The target is nicotinamide-nucleotide amidohydrolase PncC from Alphaproteobacteria. Its site spans helices, strands and a loop, mixing charged side chains with nonpolar patches, and the binder is a nanobody.

Target sequence: MNVTDLLDEAKRLGVMIATAESCTGGMVAAALTDIPGSSAVVERSFVTYTNRAKQEMLGVKPTTLDAVGAVSEEVALEMAEGALAHAPVHLTVSITGIAGPGGSEFKPEGRVCFGLAGSGLPTTTETIEFGALGRDQVRLAARDHALKLLQTGLSRIAENQGG

Starting nanobody: QLQLVETGGGLVKPGGSLRLSCVVSGFRISLYSMAWVRQAPGKELEWVSDINGRTGKAYYADSVKGRFTISTDNAKNTLYLQMSSLKPEDTAVYYCAMEKYTGYGNEVYWGQGTQVTVSS

The two are predicted to dock like this:
Amino acid sequence: MNVTDLLDEAKRLGVMIATAESCTGGMVAAALTDIPGSSAVVERSFVTYTNRAKQEMLGVKPTTLDAVGAVSEEVALEMAEGALAHAPVHLTVSITGIAGPGGSEFKPEGRVCFGLAGSGLPTTTETIEFGALGRDQVRLAARDHALKLLQTGLSRIAENQGG
Amino acid sequence: QLQLVETGGGLVKPGGSLRLSCVVSGFRISLYSMAWVRQAPGKELEWVSDINGRTGKAYYADSVKGRFTISTDNAKNTLYLQMSSLKPEDTAVYYCAMEKYTGYGNEVYWGQGTQVTVSS
């Protein structure tokens, strides 16, 4: 993934970006901000490591957390849409997952759910089972996938602008 | 009051099939994620499968993919695990489970389990 190209495309399109991170702990934002000049298109990041933080910072519904848990596409959707609502941005990506070590009794290590939200676009979600790669590798894989989703989101916005 | 009651276990030969049932009372399974978890003798708990009751989306451990199917019957408030092509390695106590968020931590609710024995 070439983050410089991603940021150049966001700048060309006039798109501001925010992230909503849990298991990645800010690693997506760090990758974006490593590039000099990133403040032209990266507005903020929400690191919502606890369920309470997801509720308070992003408006994730307690009933959703109760029903399907934090590691779910429904919570990933609410995190991405929450970030879009709580920041002056056009495109957001959300990441919530189980980095390990180990999984829960209920969900396995390496499951990560993602959301992608943008102004005028339907929010999409997906689940990737990275597997029991170990904490560091699951977090890195989730970071890289989130960057790829942002690139996808920019392409979708470009299509709506007529190219 | 929440209750999860598993049935359908038994002794089966390798290659055979069984269908496990988990009858739920105290909540509507159509609103929640639910799982099957198993414990082989002397082993730790192993996640087998889970399903989002709202969407029907199902997930499987690699060891059971293509052989097991998780499903729900909302009218009977029952979770199922259809197991086929059973192997001796599938021998375990099978539990249905759900996890609820309580603000500061999660509570996990379990049934009593049902024994599946796969043996020649």

All structures and shifts in binding described here are computed predictions, not experimental observations. Numbering runs sequentially along each chain, with no antibody scheme. Every change is made in the binder's running best, which begins as the starting nanobody.

How does Asp50Ser/Lys57His, in CDR2, compare with the start?

Result: It underperforms badly in silico. Binder Asp50 and Lys57 form salt bridges with target Arg111 and Glu73, respectively, and the mutant cannot be placed reliably on the target. Serine and a mostly neutral histidine probably forfeit this charge matching, though their effects cannot be separated.

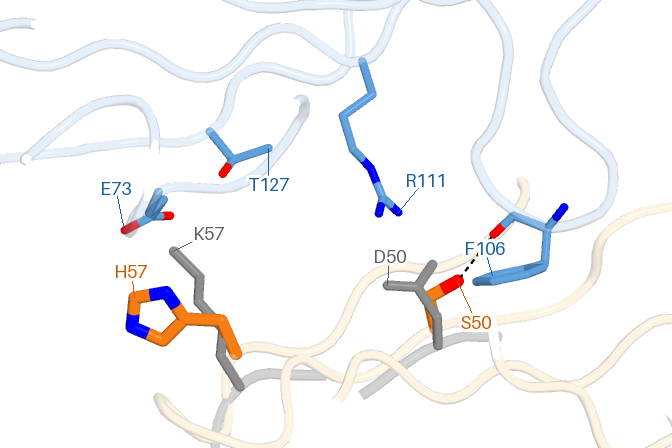
Asp50Ser/Lys57His, with old side chains in gray, new ones in orange, and target Glu73, Phe106, Arg111 and Thr127 in blue. Dashes in these pictures mark polar contacts in a single prediction; the text counts only contacts that most of the models share.

What does Tyr59Arg do in CDR2?

Result: This change is predicted to diminish binding sharply. The tyrosine lies against target Arg111 and Thr127 and hydrogen-bonds to the latter, whereas the mutant has no dependable pose. Arginine likely replaces a useful aromatic face with a charge that repels target Arg111.

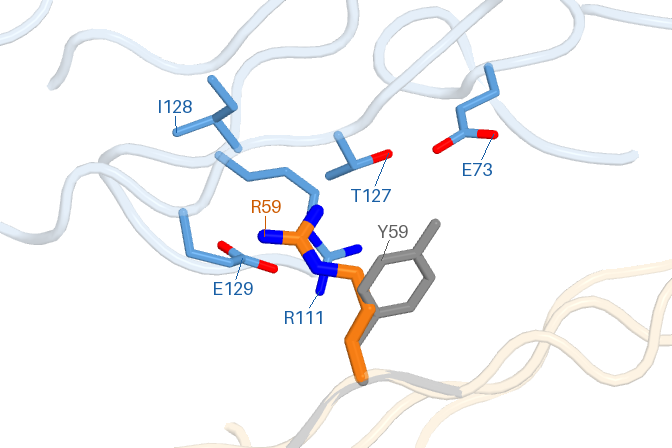
Tyr59Arg, laid onto the earlier design's pose, near target Glu73, Arg111, Thr127 and Glu129.

How does Met34Leu/Lys100Leu, spanning CDR1 and CDR3, fare?

Result: The calculation strongly disfavors it and finds no convincing complex. Binder Met34 only grazes target Phe106, while Lys100 forms a salt bridge with target Asp66. Leucine cannot pair with a carboxylate, a plausible cause, although the CDR1 change may contribute.

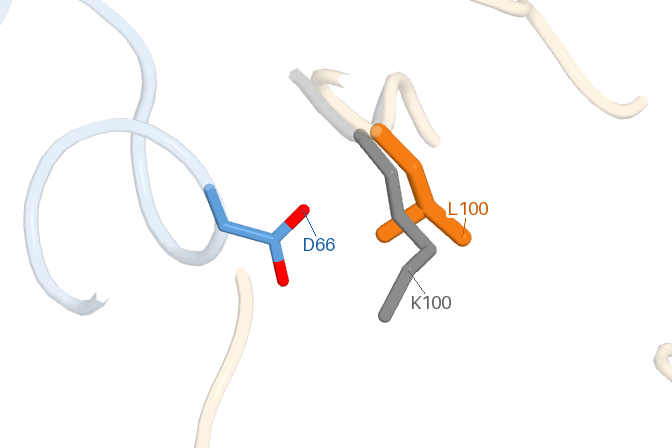
Lys100Leu beside target Asp66.

What follows from Ile29Phe/Lys100Arg, in the same two loops?

Result: The mutant outperforms the start by a wide margin in silico and becomes the running best. Arg100 keeps the salt bridge to target Asp66 and also rests against that residue. Binder Trp47 gains packing and a hydrogen bond at target Phe106, and binder Tyr101 bonds to the backbone of target Arg52. Among the losses are binder Lys57's salt bridge and Tyr59's hydrogen bond. Neither residue at position 29 makes lasting contact with the target, but phenylalanine could help shape CDR1, so neither change can take sole credit.

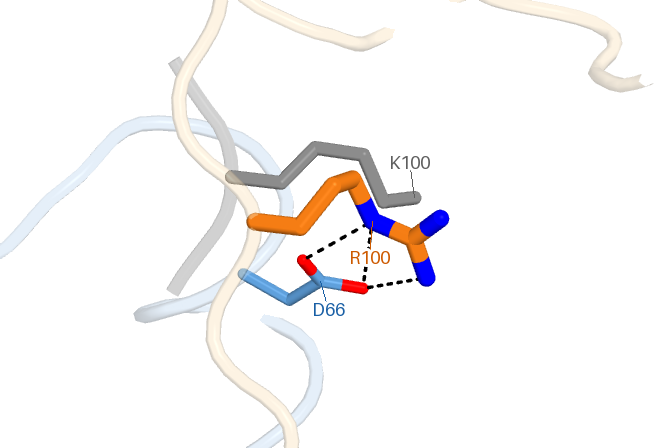
Lys100Arg beside target Asp66.

What happens with Asp50Asn/Tyr101Glu, in CDR2 and CDR3?

Result: Predicted binding drops steeply, and no reliable pose emerges. Binder Tyr101 nestles among target Asn51, Gln55, Pro62, Leu65 and Asp66 and hydrogen-bonds to Gln55. Glutamate would remove the ring and bring negative charge near that aspartate, while Asn50 lacks the charge to pair with target Arg111. Either could explain the decline.

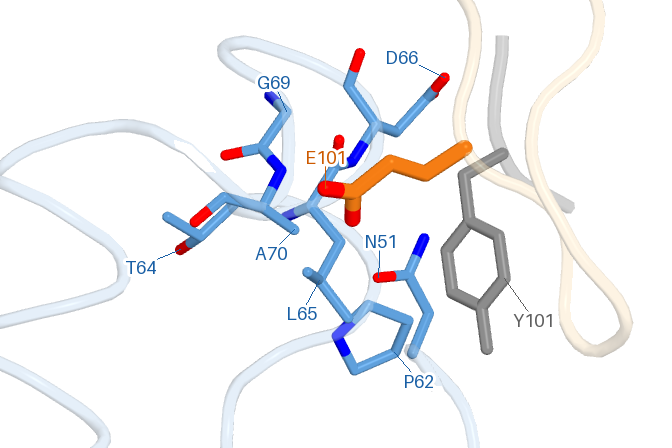
Tyr101Glu, laid onto the earlier design's pose, among target Asn51, Pro62, Leu65 and Asp66.

How does Met98Arg, in CDR3, affect the design?

Result: It is heavily disfavored by the calculation. Methionine just brushes target Phe106, and arginine instead forms a salt bridge with target Asp66. However, binder Tyr32 loses its hydrogen bond to that aspartate, Arg100 loses its packing there, and binder Arg54 leaves target Val68. The new arginine seems to compete for a partner that is already well served.

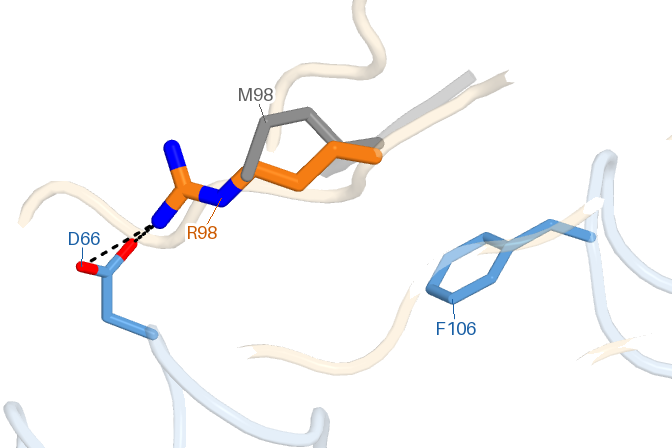
Met98Arg with target Asp66 and Phe106.

Where does the CDR3 mutant Tyr101Gln/Asn106Phe rank?

Result: It falls far below the running best in silico, with no trustworthy placement. Binder Asn106 has only marginal contact with target Asn51, whereas Tyr101 is extensively engaged. Glutamine can hydrogen-bond but probably cannot replace the ring's packing, and the bulky new phenylalanine may also interfere.

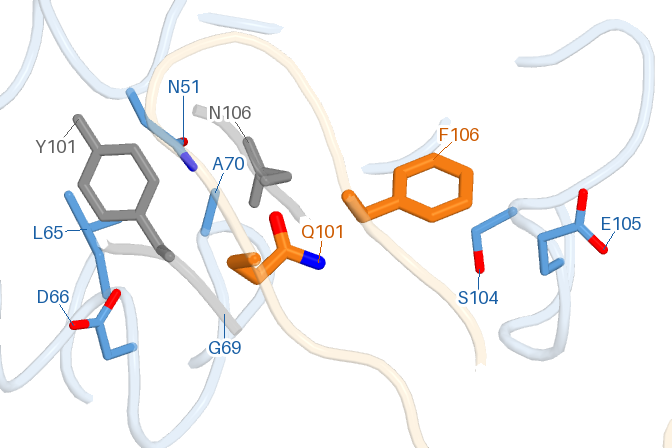
Tyr101Gln/Asn106Phe near target Asn51, Leu65, Asp66 and Glu105.

What does Tyr101Asn do on its own?

Result: It is predicted to diminish binding. Asparagine keeps the main-chain hydrogen bond to target Asp66, still touches target Leu65 and bonds to its backbone. It gives up tyrosine's contacts with target Asn51, Arg52, Gln55 and Pro62. Elsewhere, binder Lys57 regains its salt bridge, while Trp47 stops packing against target Phe106. This isolated change suggests that a short side chain cannot span the patch.

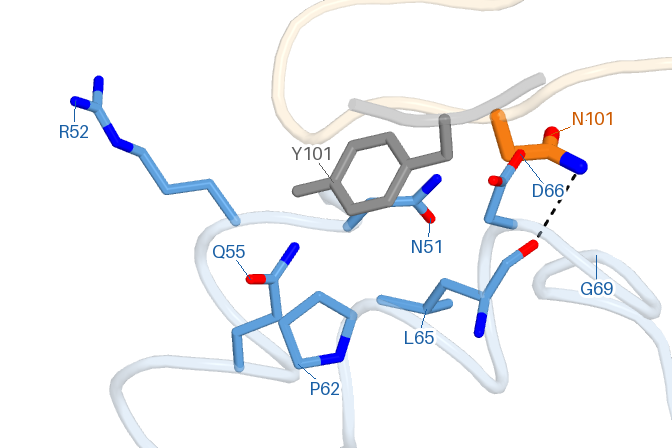
Tyr101Asn among target Asn51, Arg52, Gln55, Pro62, Leu65 and Asp66.

What does Thr55Asn do in CDR2?

Result: It is predicted to boost binding and joins the running best. Threonine hardly reaches target Glu74, but asparagine hydrogen-bonds to it, presumably because its amide places a donor farther out. Binder Asn52 and Arg54 gain packing against target Val68 and Glu74, respectively, and Lys57 recovers its salt bridge with target Glu73. These gains apparently outweigh the lost bond from binder Tyr101 to target Arg52's backbone.

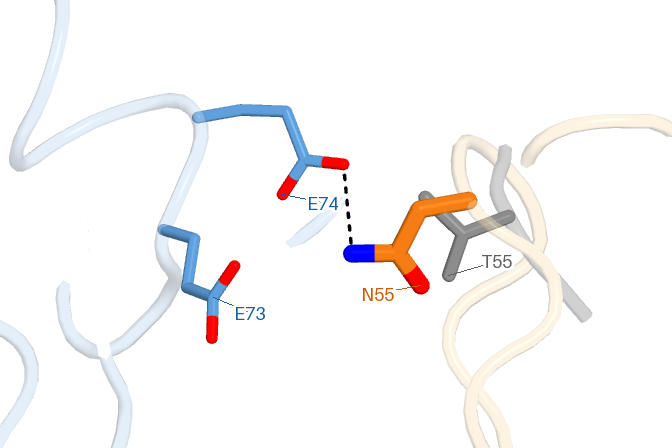
Thr55Asn beside target Glu73 and Glu74.

How does Glu99Asn/Val108Ala, in CDR3, fare?

Result: The calculation favors it, and both changes are carried forward. Binder position 99 shifts its packing from target Phe106 to Glu105, while Ala108 touches target Phe106 as valine does. A few contacts lapse, including binder Ala35's with that ring and Tyr101's with target Pro62. Removing an acid near target Glu105 may help, as may giving the ring more room, but this mutant does not distinguish the two.

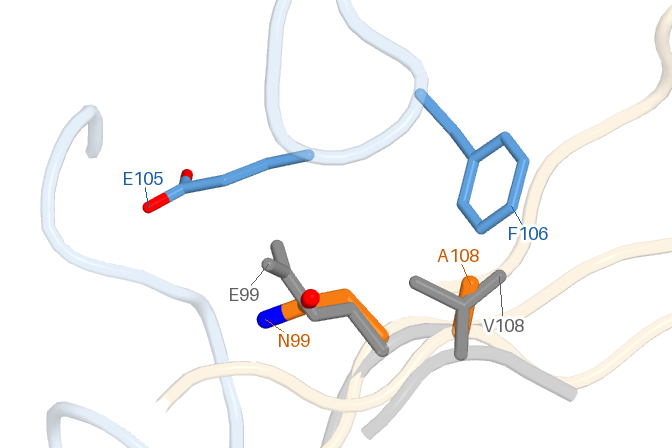
Glu99Asn/Val108Ala with target Glu105 and Phe106.

What is the effect of Leu31Gly/Asn99Glu, in CDR1 and CDR3?

Result: Predicted binding is essentially unchanged, so the running best stays. Leucine and glycine alike merely skim target Ala67 and Val68. Glu99 sits near the like charge of target Glu105 but packs against both it and Phe106, effects that may cancel. This cautions against crediting the previous gain to Asn99 alone.

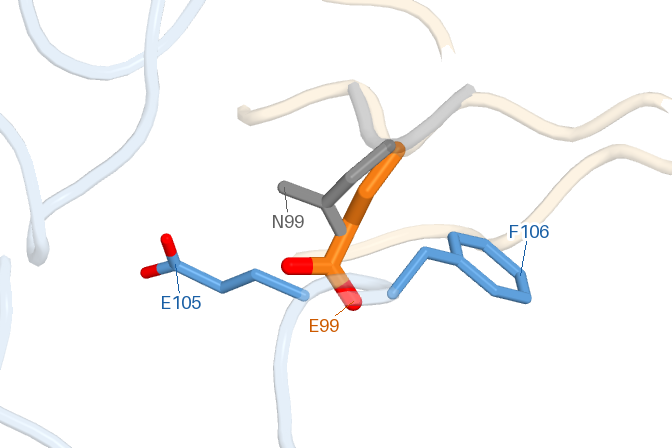
Asn99Glu with target Glu105 and Phe106.

How does Leu31Ile/Ala97Val, also in CDR1 and CDR3, compare?

Result: It performs about level with the running best in silico and is not kept. Position 31 stays at the fringe of the interface, and Val97 meets target Phe106 just as alanine does. Binder Arg54 loses contact with target Val68, but these conservative changes appear tolerated.

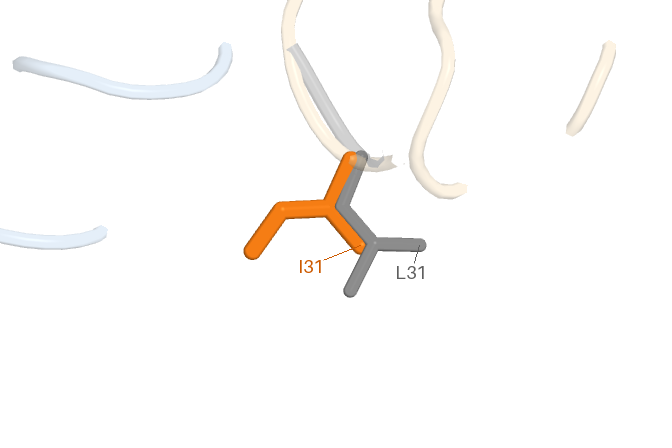
Leu31Ile, with no target residue close enough to be drawn.

What comes of Leu31Glu/Arg100Lys?

Result: The calculation shows no real preference, and the running best stands. Glu31 remains peripheral, while Lys100 retains the salt bridge to target Asp66 without arginine's packing. Positive charge thus seems to matter more than which residue supplies it, hinting that binder Phe29 contributes to the earlier large gain in a way the contacts do not explain.

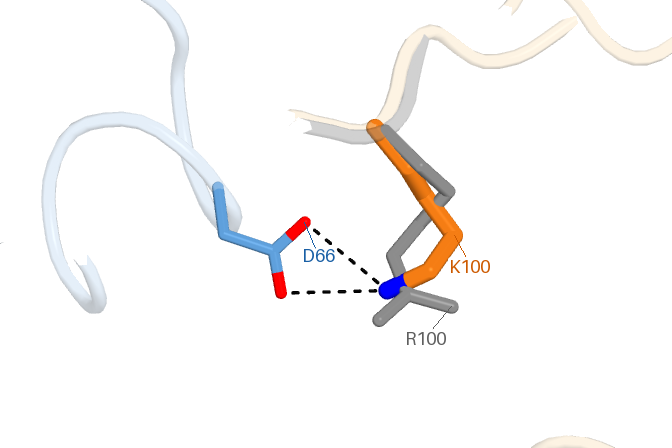
Arg100Lys beside target Asp66.

Where does Asp50Met/Arg100Ala, in CDR2 and CDR3, rank?

Result: This mutant underperforms severely in silico, and its position on the target is uncertain. Nonpolar side chains can preserve neither Asp50's salt bridge with target Arg111 nor Arg100's with target Asp66. Losing one or both is the likely cause.

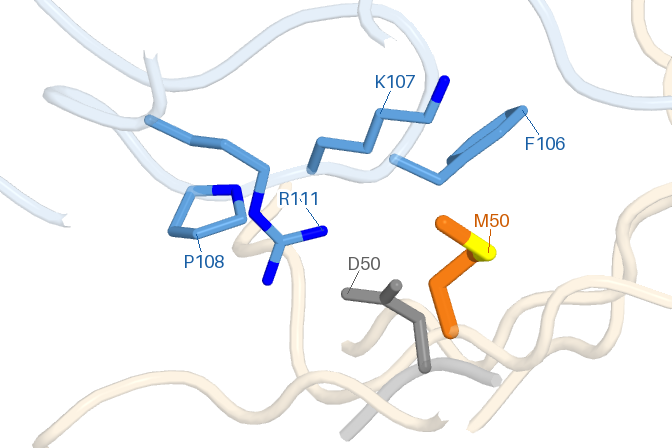
Asp50Met near target Phe106, Lys107, Pro108 and Arg111.

What happens with Asn99Asp/Tyr101Ser, in CDR3?

Result: The pair is predicted to diminish binding greatly. Ser101 still touches target Leu65 and Asp66 and keeps the main-chain hydrogen bond, but no longer reaches target Asn51 or Gln55. Asp99 moves from target Glu105 to Phe106, where binder Ala35 and Trp47 also gain contacts. The missing ring is a likely cause, though the added acid may share the blame.

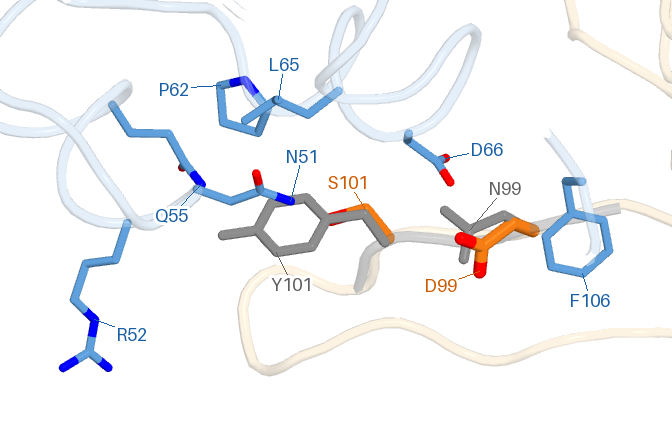
Asn99Asp/Tyr101Ser with target Asn51, Gln55, Leu65, Asp66 and Phe106.

The overall best design carries Ile29Phe/Thr55Asn/Glu99Asn/Lys100Arg/Val108Ala. It far outperforms the start in silico, and its interface is modelled with confidence.

Final sequence: QLQLVETGGGLVKPGGSLRLSCVVSGFRFSLYSMAWVRQAPGKELEWVSDINGRNGKAYYADSVKGRFTISTDNAKNTLYLQMSSLKPEDTAVYYCAMNRYTGYGNEAYWGQGTQVTVSS

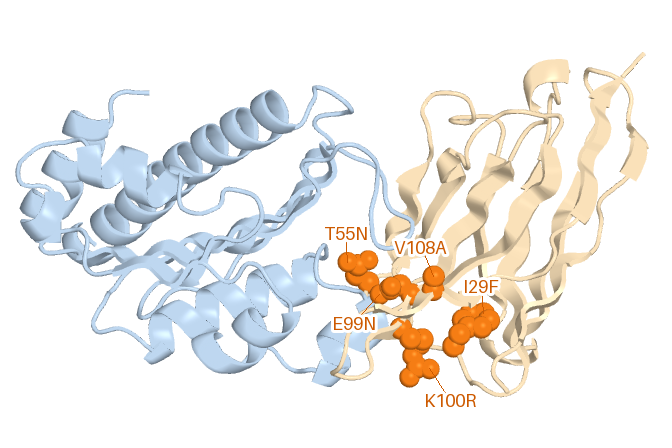
The final complex, with the target in pale blue, the binder in pale orange, and side chains that differ from the start as orange spheres.

The predictions favor a binder that surrounds target Asp66 and its neighbors: Tyr32 supplies a hydrogen bond, arginine or lysine at 100 a salt bridge, and Tyr101 a ring reaching target Asn51, Gln55 and Leu65. In CDR2, they favor Tyr59 against target Arg111 and Thr127, and an amide at 55 donating a hydrogen bond to target Glu74. An acid at 50 facing target Arg111 and a lysine at 57 facing target Glu73 also appear preferred, although, as for position 100, the evidence comes only from paired changes.

Small nonpolar residues at binder positions 97 and 108 suit target Phe106. Binder Phe29 is worth retaining despite its uncertain role, position 31 is permissive, and 99 appears to accept asparagine or glutamate. The calculations argue against trading Tyr101 for a smaller polar residue, removing the charges at 50 and 100, or placing arginine at 59 or 98, even where it creates a new salt bridge.